Client: The target is a DUF3850 domain-containing protein: MKTHKIKLLLNFCDDVLSGDKRFEIRENDRGYQKGDRVVFQPYEPSDPFVKHPITDKVYEITYVLNGWGLKNGYVVFGIKEVKNDL

The starting antibody Fv, numbered sequentially along each chain, is: VH: EVQLVQSGAEVKKPGASVKVSCKASGYFFFDFHRHWVRQAPGQGLEWIGGIYGGKGKPFYRRKFQGRVTMTADTSTSTVYMELSSLRSEDTAVYYCARETLDGDEFKYWGQGTLVTVSS VL: DVQVTQSPSSLSASVGDRVTITCRSSESIENEEDFSDLSWYLHKPGKAPQLLIYEVSVEGSGVPDRFSGSGSGTDFTLTISSLQPEDFATYYCQQIKKKQWTFGQGTKVEIK

Computed backbone of the complex, before any changes:
């Protein structure tokens, strides 16, 4: 099990935090696997110090999909919030 | 497959300027982040600066501030680097490179552009 | 500014050898979450650099498992467990901190 700290565009942070956005599309240079953990770093190119409450949350990768019309080297992975201590 | 294709080799005299292009091909879901790195003969890799998409402001290594300008044309997925007041020590292979939304490392690289500054 | 120094500057080795390259930063590169933004690249003449290792020890996609990274604080190591013919190249470490990308001066690995 790995924990990935990855950028998340600020405009998606509310939707991921709320649970409305439960997936990510990423270039798979990290080797994302089901069961891995994700911690998001809020990201805005014009503001290197942007903050968002999502930094306090841990997510688990629930499913990883490639192919199906995705560009080679990309994956879609599902996420859920880890709400209990681990 | 992601490819970064750069413009061809340039020969310049001291005091001139050079503008190198870097066009991305293939699909980029979030193609906003490109950087320029050079290697002078017998030297290591040297980061020059970067630009975040057509919205982002370019940012430069302090050494190049005032001599370098980076711009982007999002309609063609092309970024440009212009280096002015050229000196012989600016002779190098100039690479464009791309980070991903996942991290700040340079996963994709262009083929390089040789810029020669000779009197 | 952070300085990044590699050692050795060059080495000679044979196919099958274990090769170790070190990278030293002038100051600690740990971030707030104890992640270190230190990467390793391979560069051959006439070709673009290739990302090998990021975040000290994580192998990039498609990188052979003979490449491994380790270290913390200011001292980092790239290890090639059994050198292959395609591994003769120059290796660079790179630190990323505060929107600055700093390369080490490089380590050339030559055939003995």
């Amino acid at each position: 099990m790995k924990t990935h700290k990855i950028k998340l565009l600020l405009n998606f942070c509310d939707d991921v935090l709320s649970g409305d956005k439960r997936f990510e599309i990423r270039e798979n240079d990290r080797g994302y696997q089901k069961g891995d953990r994700v911690v998001f770093q809020p990201y805005e190119p014009s503001d290197p110090f942007v903050k968002h409450p999502i930094t306090d949350k841990v997510y688990e990768i629930t499913y990883v999909l490639n192919g199906w019309g995705l560009k080679n080297g990309y994956v879609v992975f599902g996420i859920k919030e880890v709400k209990n201590d681990l | 497959e992601v490819q970064l294709v750069q413009s061809g080799a340039e020969v310049k005299k001291p005091g001139a300027s050079v503008k190198v292009s870097c066009k991305a091909s293939g699909y980029f879901f979030f193609d906003f982040h490109r950087h320029w790195v050079r290697q002078a003969p017998g030297q290591g890799l040297e980061w020059i600066g970067g630009i975040y998409g057509g919205k982002g402001k370019p940012f430069y290594r302090r050494k190049f501030q005032g001599r370098v300008t980076m711009t982007a044309d999002t309609s063609t997925s092309t970024v440009y680097m212009e280096l002015s007041s050229l000196r012989s020590e600016d002779t190098a292979v100039y690479y464009c490179a791309r980070e991903t939304l996942d991290g700040d490392e340079f996963k994709y690289w262009g083929q390089g552009t040789l810029v020669t500054v000779s009197s | 500014d952070v300085q990044v120094t590699q050692s050795p500057s060059s080495l000679s080795a044979s196919v099958g050898d274990r090769v170790t390259i070190t990278c030293r930063s002038s100051e600690s590169i740990e971030n707030e979450e104890d992640f270190s933004d230190l990467s390793w690249y391979l560069h051959k003449p006439g070709k673009a650099p290739q990302l090998l290792i990021y975040e000290v020890s994580v192998e990039g996609s498609g990188v052979p498992d003979r490449f491994s990274g380790s270290g913390s604080g200011t001292d980092f190591t790239l290890t090639i467990s059994s050198l292959q013919p395609e591994d003769f190249a120059t290796y660079y470490c790179q630190q990323i901190k505060k929107k600055q990308w700093t390369f080490g001066q490089g380590t050339k690995v030559e055939i003995k």

Consultant: All structures and binding outcomes here are computational estimates, not measurements.

Client: Heavy Tyr52 rests on target Pro45, and light Lys99 on target Pro48. Do heavy Tyr52Leu and light Lys99Tyr weaken binding?

Consultant: No, predicted binding is about unchanged, so the baseline stays. Each replacement keeps its proline contact, which may be all it contributes.

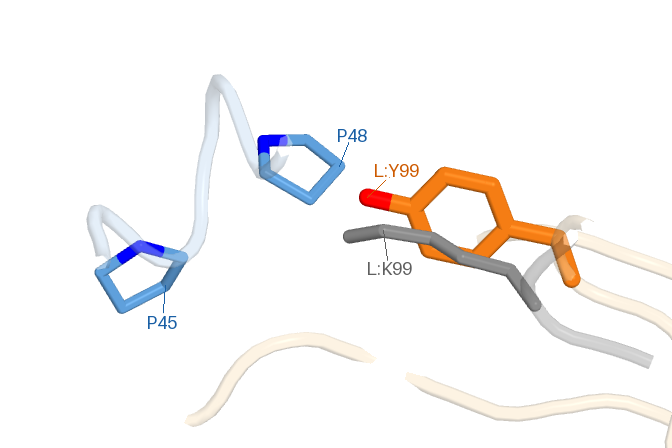
Light Lys99Tyr near target Pro45 and Pro48, with the old side chain gray, the new orange and the target blue. Here and below, any dashes link polar atoms that lie close in one sampled model; some don't hold up in repeat predictions, and the text doesn't count them.

Client: Light Glu55 grazes target Lys5 and Arg30. Would light Glu55Asp with heavy Tyr52Asp make binding worse or better?

Consultant: Neither, as modelled, and they are not kept. Light Asp55 forms a salt bridge with target Arg30, without evident net benefit, while heavy Asp52 still meets target Pro45.

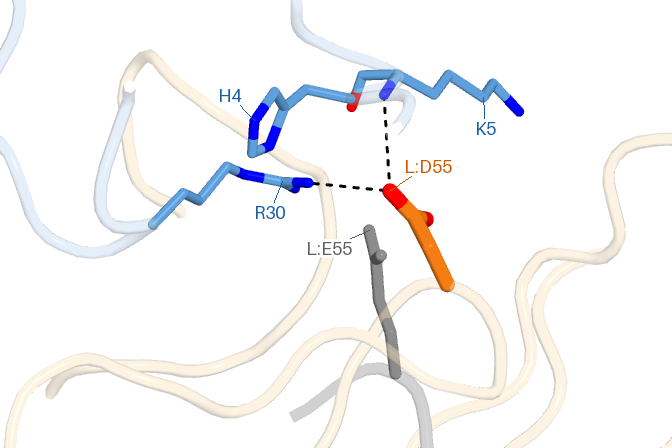
Light Glu55Asp near target Lys5 and Arg30.

Client: Heavy Gly103 hydrogen-bonds through its backbone to target Lys7, while heavy Lys55 lacks a steady partner. With heavy Tyr52Phe, Lys55Tyr and Gly103Asp, is the complex more or less stable?

Consultant: Less stable, by prediction. No reliable binding arrangement emerges, so contacts cannot explain why.

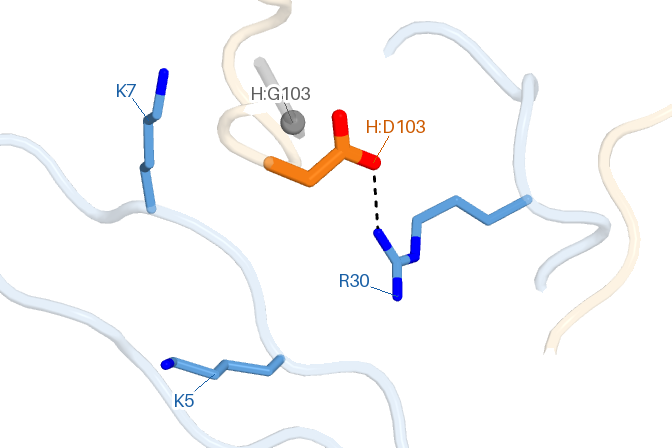
Heavy Gly103Asp near target Lys5, Lys7 and Arg30.

Client: Heavy Asp104 salt-bridges target Lys7, and light Phe35 lies against target Lys5. Do heavy Asp104Phe and light Phe35Trp weaken binding?

Consultant: No, predicted binding strengthens, and this variant becomes the baseline. The binder shifts, setting heavy Phe104 against target Lys7, Gln41, Tyr43, Pro48 and Phe49. Light Trp35 meets target Lys5, Gln41 and Phe49. Covering this ring-rich patch probably outweighs the lost salt bridge, though either mutation could be responsible.

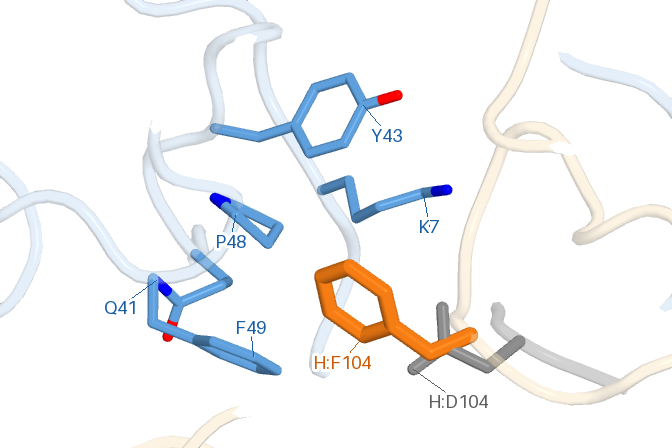
Heavy Asp104Phe near target Lys7, Tyr43, Pro48 and Phe49.

Client: Heavy Phe28 brushes target Tyr74, and light Glu33 now has no lasting contact. Would heavy Phe28Ile and light Glu33Tyr make binding worse or better?

Consultant: Better, as computed, and both carry forward. Heavy Ile28 has no steady partner and light Tyr33 only skims target Lys51. The benefit may be indirect, since new backbone hydrogen bonds reach target Ser46 and Glu27.

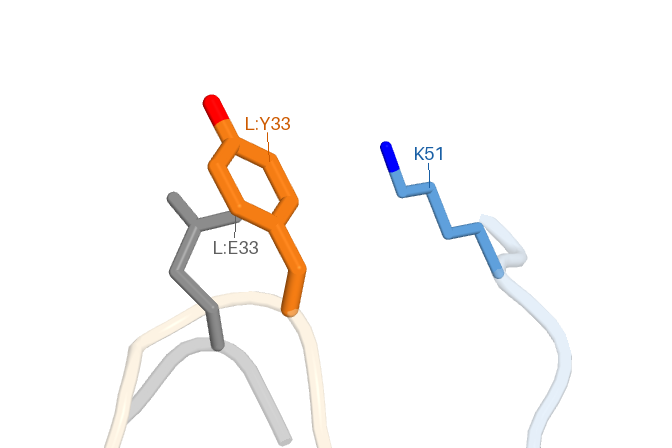
Light Glu33Tyr near target Lys51.

Client: Heavy His33 touches target Tyr43 and hydrogen-bonds to the target's Pro45 backbone; light Asn31 has no regular partner. Would heavy His33Tyr and light Asn31Glu leave the complex more or less stable?

Consultant: Less stable, in the model. Heavy Tyr33 adds a hydrogen bond to target Glu44, and light Glu31 pairs with target Lys5. However, heavy Leu101 loses backbone bonds to target Arg26 and Glu27, which may cost more.

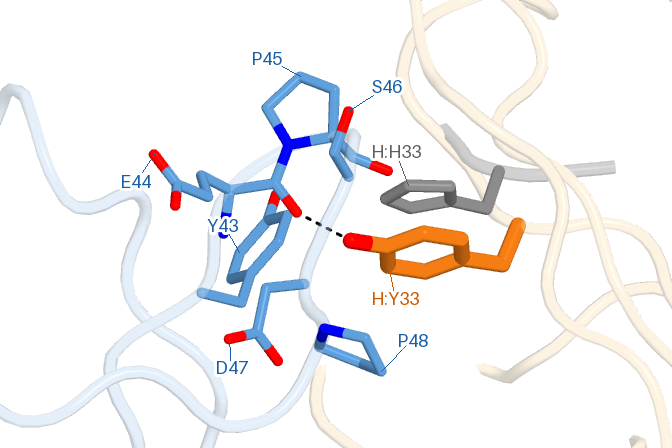
Heavy His33Tyr beside target Tyr43 through Pro48.

Client: Heavy Arg98 salt-bridges target Glu27, and heavy Asp31 grazes target Tyr43. Do heavy Asp31Thr, Tyr52Asp and Arg98Glu weaken binding?

Consultant: Yes, predicted binding is far weaker. Heavy Thr31 and Asp52 sit by target Pro45, but heavy Glu98 loses the bridge. Reversing the charge facing an acid is the likeliest cause, as heavy Tyr52Asp appears tolerated in an earlier variant.

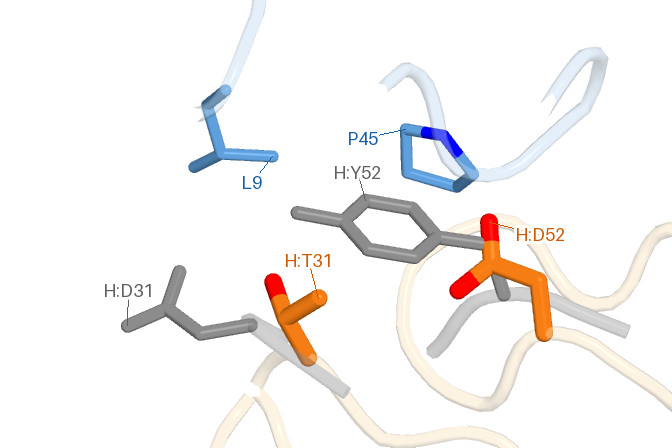
Heavy Tyr52Asp and Asp31Thr near target Leu9 and Pro45.

Client: The heavy Lys57 backbone bonds to target Ser46, and light Trp35 covers target Lys5. Would heavy Lys57Glu and light Trp35Glu make binding worse or better?

Consultant: Worse, by prediction. Both glutamates scarcely reach the target, so the lost aromatic packing and hydrogen bond are plausible causes.

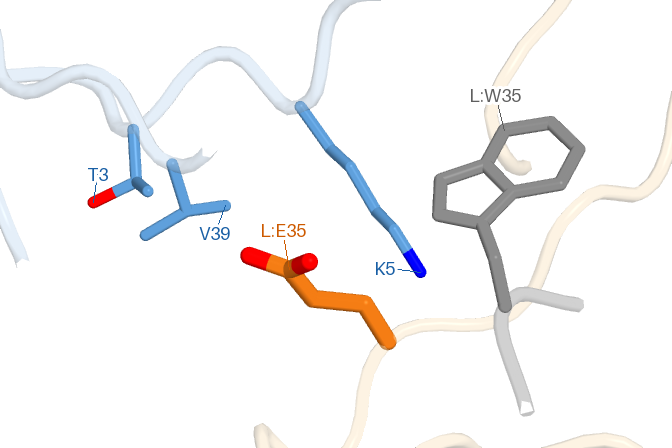
Light Trp35Glu near target Thr3, Lys5 and Val39, with the old binder overlaid on the new pose.

Client: Heavy Glu105 salt-bridges target Arg30, while light Asp37 lacks steady contact. With heavy His33Tyr, heavy Glu105Ser and light Asp37Thr, is the complex more or less stable?

Consultant: Much less stable, as modelled. Heavy Ser105 and light Thr37 find no partner, and heavy Arg98 also loses its bridge. Heavy Tyr33 again reaches target Glu44 while heavy Leu101 loses backbone bonds, suggesting the larger ring disturbs CDR-H3.

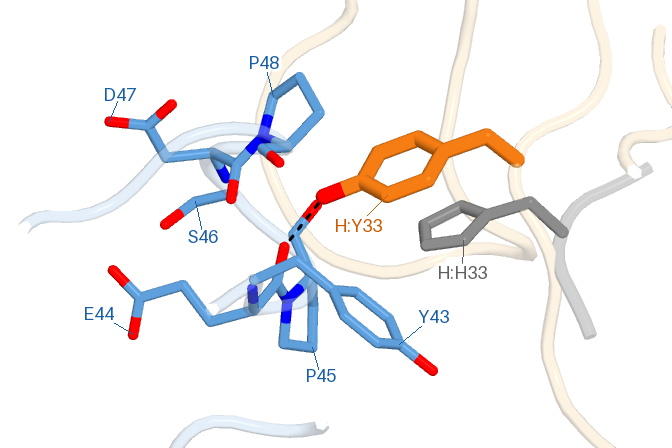
Heavy His33Tyr near target Tyr43, Glu44 and Pro48.

Client: Heavy Phe32 touches target Glu27, heavy Leu101 lies against target Arg26 and Glu27, and heavy Gly103 bonds to target Lys7. Do heavy Phe32Tyr, Leu101Asp and Gly103Asp weaken binding?

Consultant: No, expected binding is stronger, giving a new baseline. Heavy Tyr32 makes little contact, and heavy Asp103 keeps the backbone bond. Heavy Asp101 salt-bridges target Arg26, while heavy Asp102 switches its bridge to target Arg30. An acidic loop seems to suit this basic patch, though no mutation is isolated.

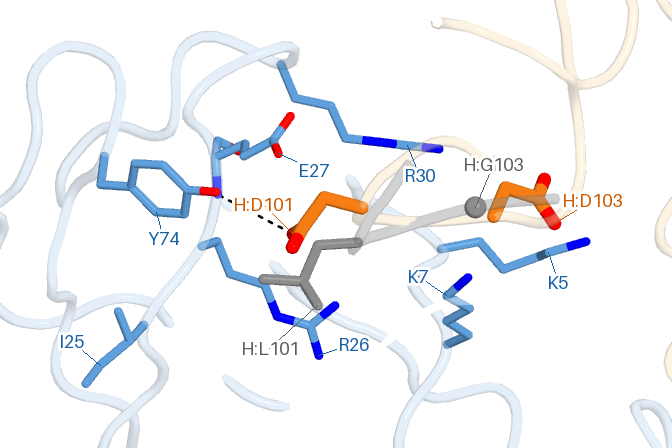
Heavy Leu101Asp and Gly103Asp near target Lys7, Arg26, Glu27 and Arg30.

Client: Heavy Tyr52 still meets target Pro45, heavy Lys57 now brushes target Ser46, and light Ile96 touches target Phe49. Would heavy Tyr52Phe, heavy Lys57Glu and light Ile96Leu make binding worse or better?

Consultant: Better, by prediction, and all join the baseline. Heavy Phe52 keeps the proline contact, the heavy Glu57 backbone bonds to target Ser46, and light Leu96 meets target Pro48. Heavy Phe59 settles against target Ser46 through Pro48, suggesting a closer fit around that loop.

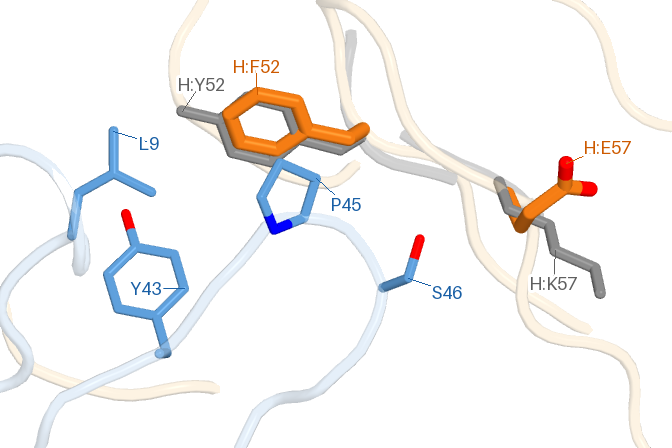
Heavy Tyr52Phe and Lys57Glu near target Pro45 and Ser46.

Client: Heavy Lys55 skims target Pro45, and light Asp37 now salt-bridges target Lys5. Would heavy Lys55Tyr and light Asp37Thr leave the complex more or less stable?

Consultant: Less stable, as computed. Heavy Tyr55 remains peripheral, while bridges to target Lys5 and Lys51 disappear, probably explaining the decline.

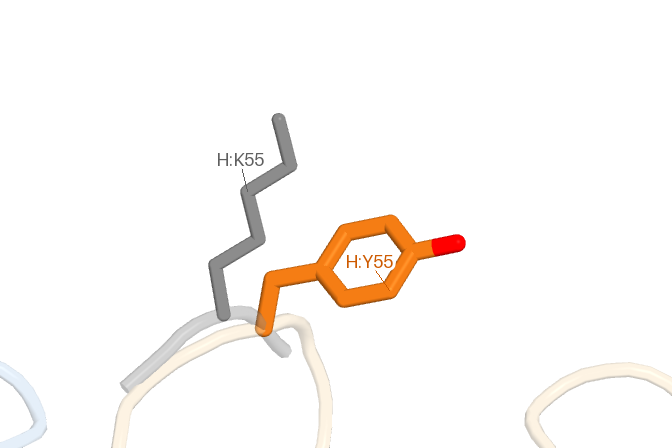
Heavy Lys55Tyr, with no target residue near enough to show.

Client: Light Asn31 grazes target Gln41 and Phe49, light Trp35 covers target Lys5, and light Lys99 touches target Asp47. Do light Asn31Glu, Trp35Thr and Lys99Asn weaken binding?

Consultant: Yes, predicted binding falls sharply. Light Glu31 brushes target Lys5, light Thr35 still contacts it, and light Asn99 hydrogen-bonds to target Asp47. Losing the broad tryptophan ring may matter, as may the broken bridge between heavy Asp101 and target Arg26.

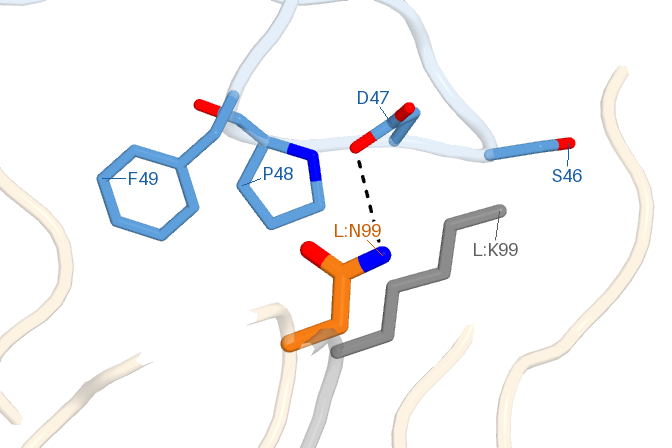
Light Lys99Asn near target Asp47 and Pro48.

Client: Light Asp34 and Ser36 make no consistent contact. Would light Asp34Pro and Ser36Met make binding worse or better?

Consultant: Neither, in the model, so the baseline stands. Light Pro34 reaches target Gln41 and Phe49, while light Met36 stays unengaged. Polar contacts lost elsewhere may cancel the added packing.

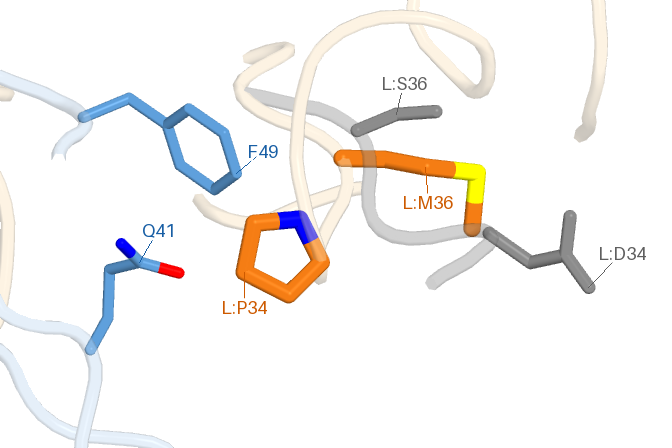
Light Asp34Pro and Ser36Met with target Gln41 and Phe49, the old binder overlaid on the new pose.

Client: Heavy Phe52 meets target Pro45; heavy Phe104 meets target Lys7, Tyr43 and Pro48; light Glu55 touches target Lys5 and bridges target Arg30. With heavy Phe52Ile, heavy Phe104Met and light Glu55Asp, is the complex more or less stable?

Consultant: Far less stable, by prediction. Heavy Ile52 and Met104 still pack, and light Asp55 bridges both basic residues, so their contacts explain little. The rings may have supported the fit, since heavy Phe59 loses target Ser46 and Asp47.

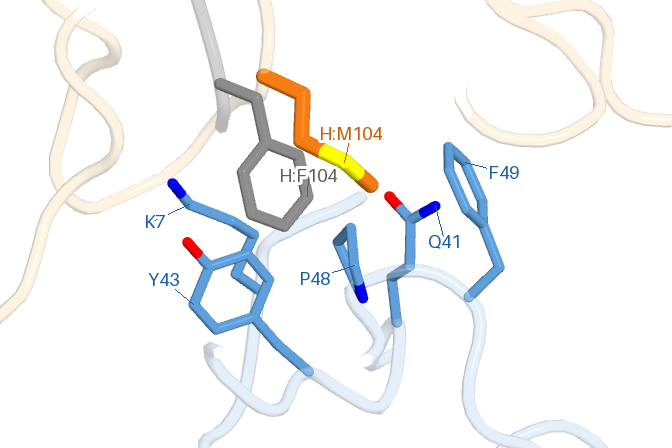
Heavy Phe104Met near target Lys7, Gln41, Tyr43 and Phe49.

Client: Which design is best overall?

Consultant: The one combining heavy Phe28Ile, Phe32Tyr, Tyr52Phe, Lys57Glu, Leu101Asp, Gly103Asp and Asp104Phe with light Glu33Tyr, Phe35Trp and Ile96Leu. It is predicted to bind far better than the start: VH: EVQLVQSGAEVKKPGASVKVSCKASGYIFFDYHRHWVRQAPGQGLEWIGGIFGGKGEPFYRRKFQGRVTMTADTSTSTVYMELSSLRSEDTAVYYCARETDDDFEFKYWGQGTLVTVSS VL: DVQVTQSPSSLSASVGDRVTITCRSSESIENEYDWSDLSWYLHKPGKAPQLLIYEVSVEGSGVPDRFSGSGSGTDFTLTISSLQPEDFATYYCQQLKKKQWTFGQGTKVEIK

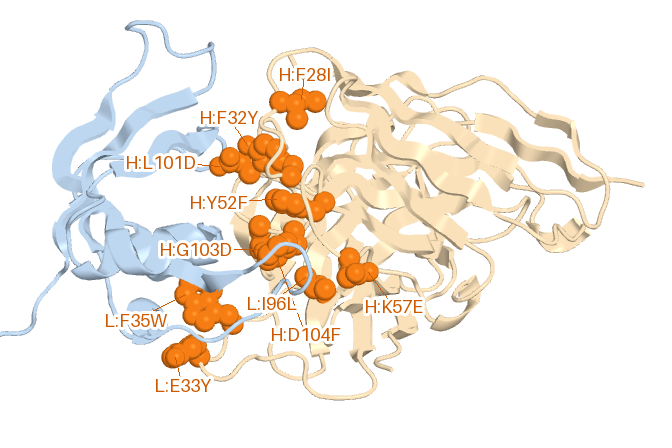
The final complex, with the target pale blue, the binder pale orange and mutated side chains as orange spheres.

Client: What does this target want from a binder?

Consultant: The predictions favor acids at heavy 99, 101 and 102 facing target Lys7, Arg26 and Arg30, with heavy Arg98 opposite target Glu27 and light Asp37 opposite target Lys5. They also favor aromatic packing: heavy Phe104 by target Tyr43 and Pro48, heavy Phe59 along that loop, and light Trp35 on target Lys5. Heavy 52 reaches target Pro45 with varied side chains.

Although mutations come in groups, the predictions argue against tyrosine at heavy 33, shrinking light 35, or removing the charges of heavy Arg98 and light Asp37. New contacts seem to help only when the surrounding interface holds.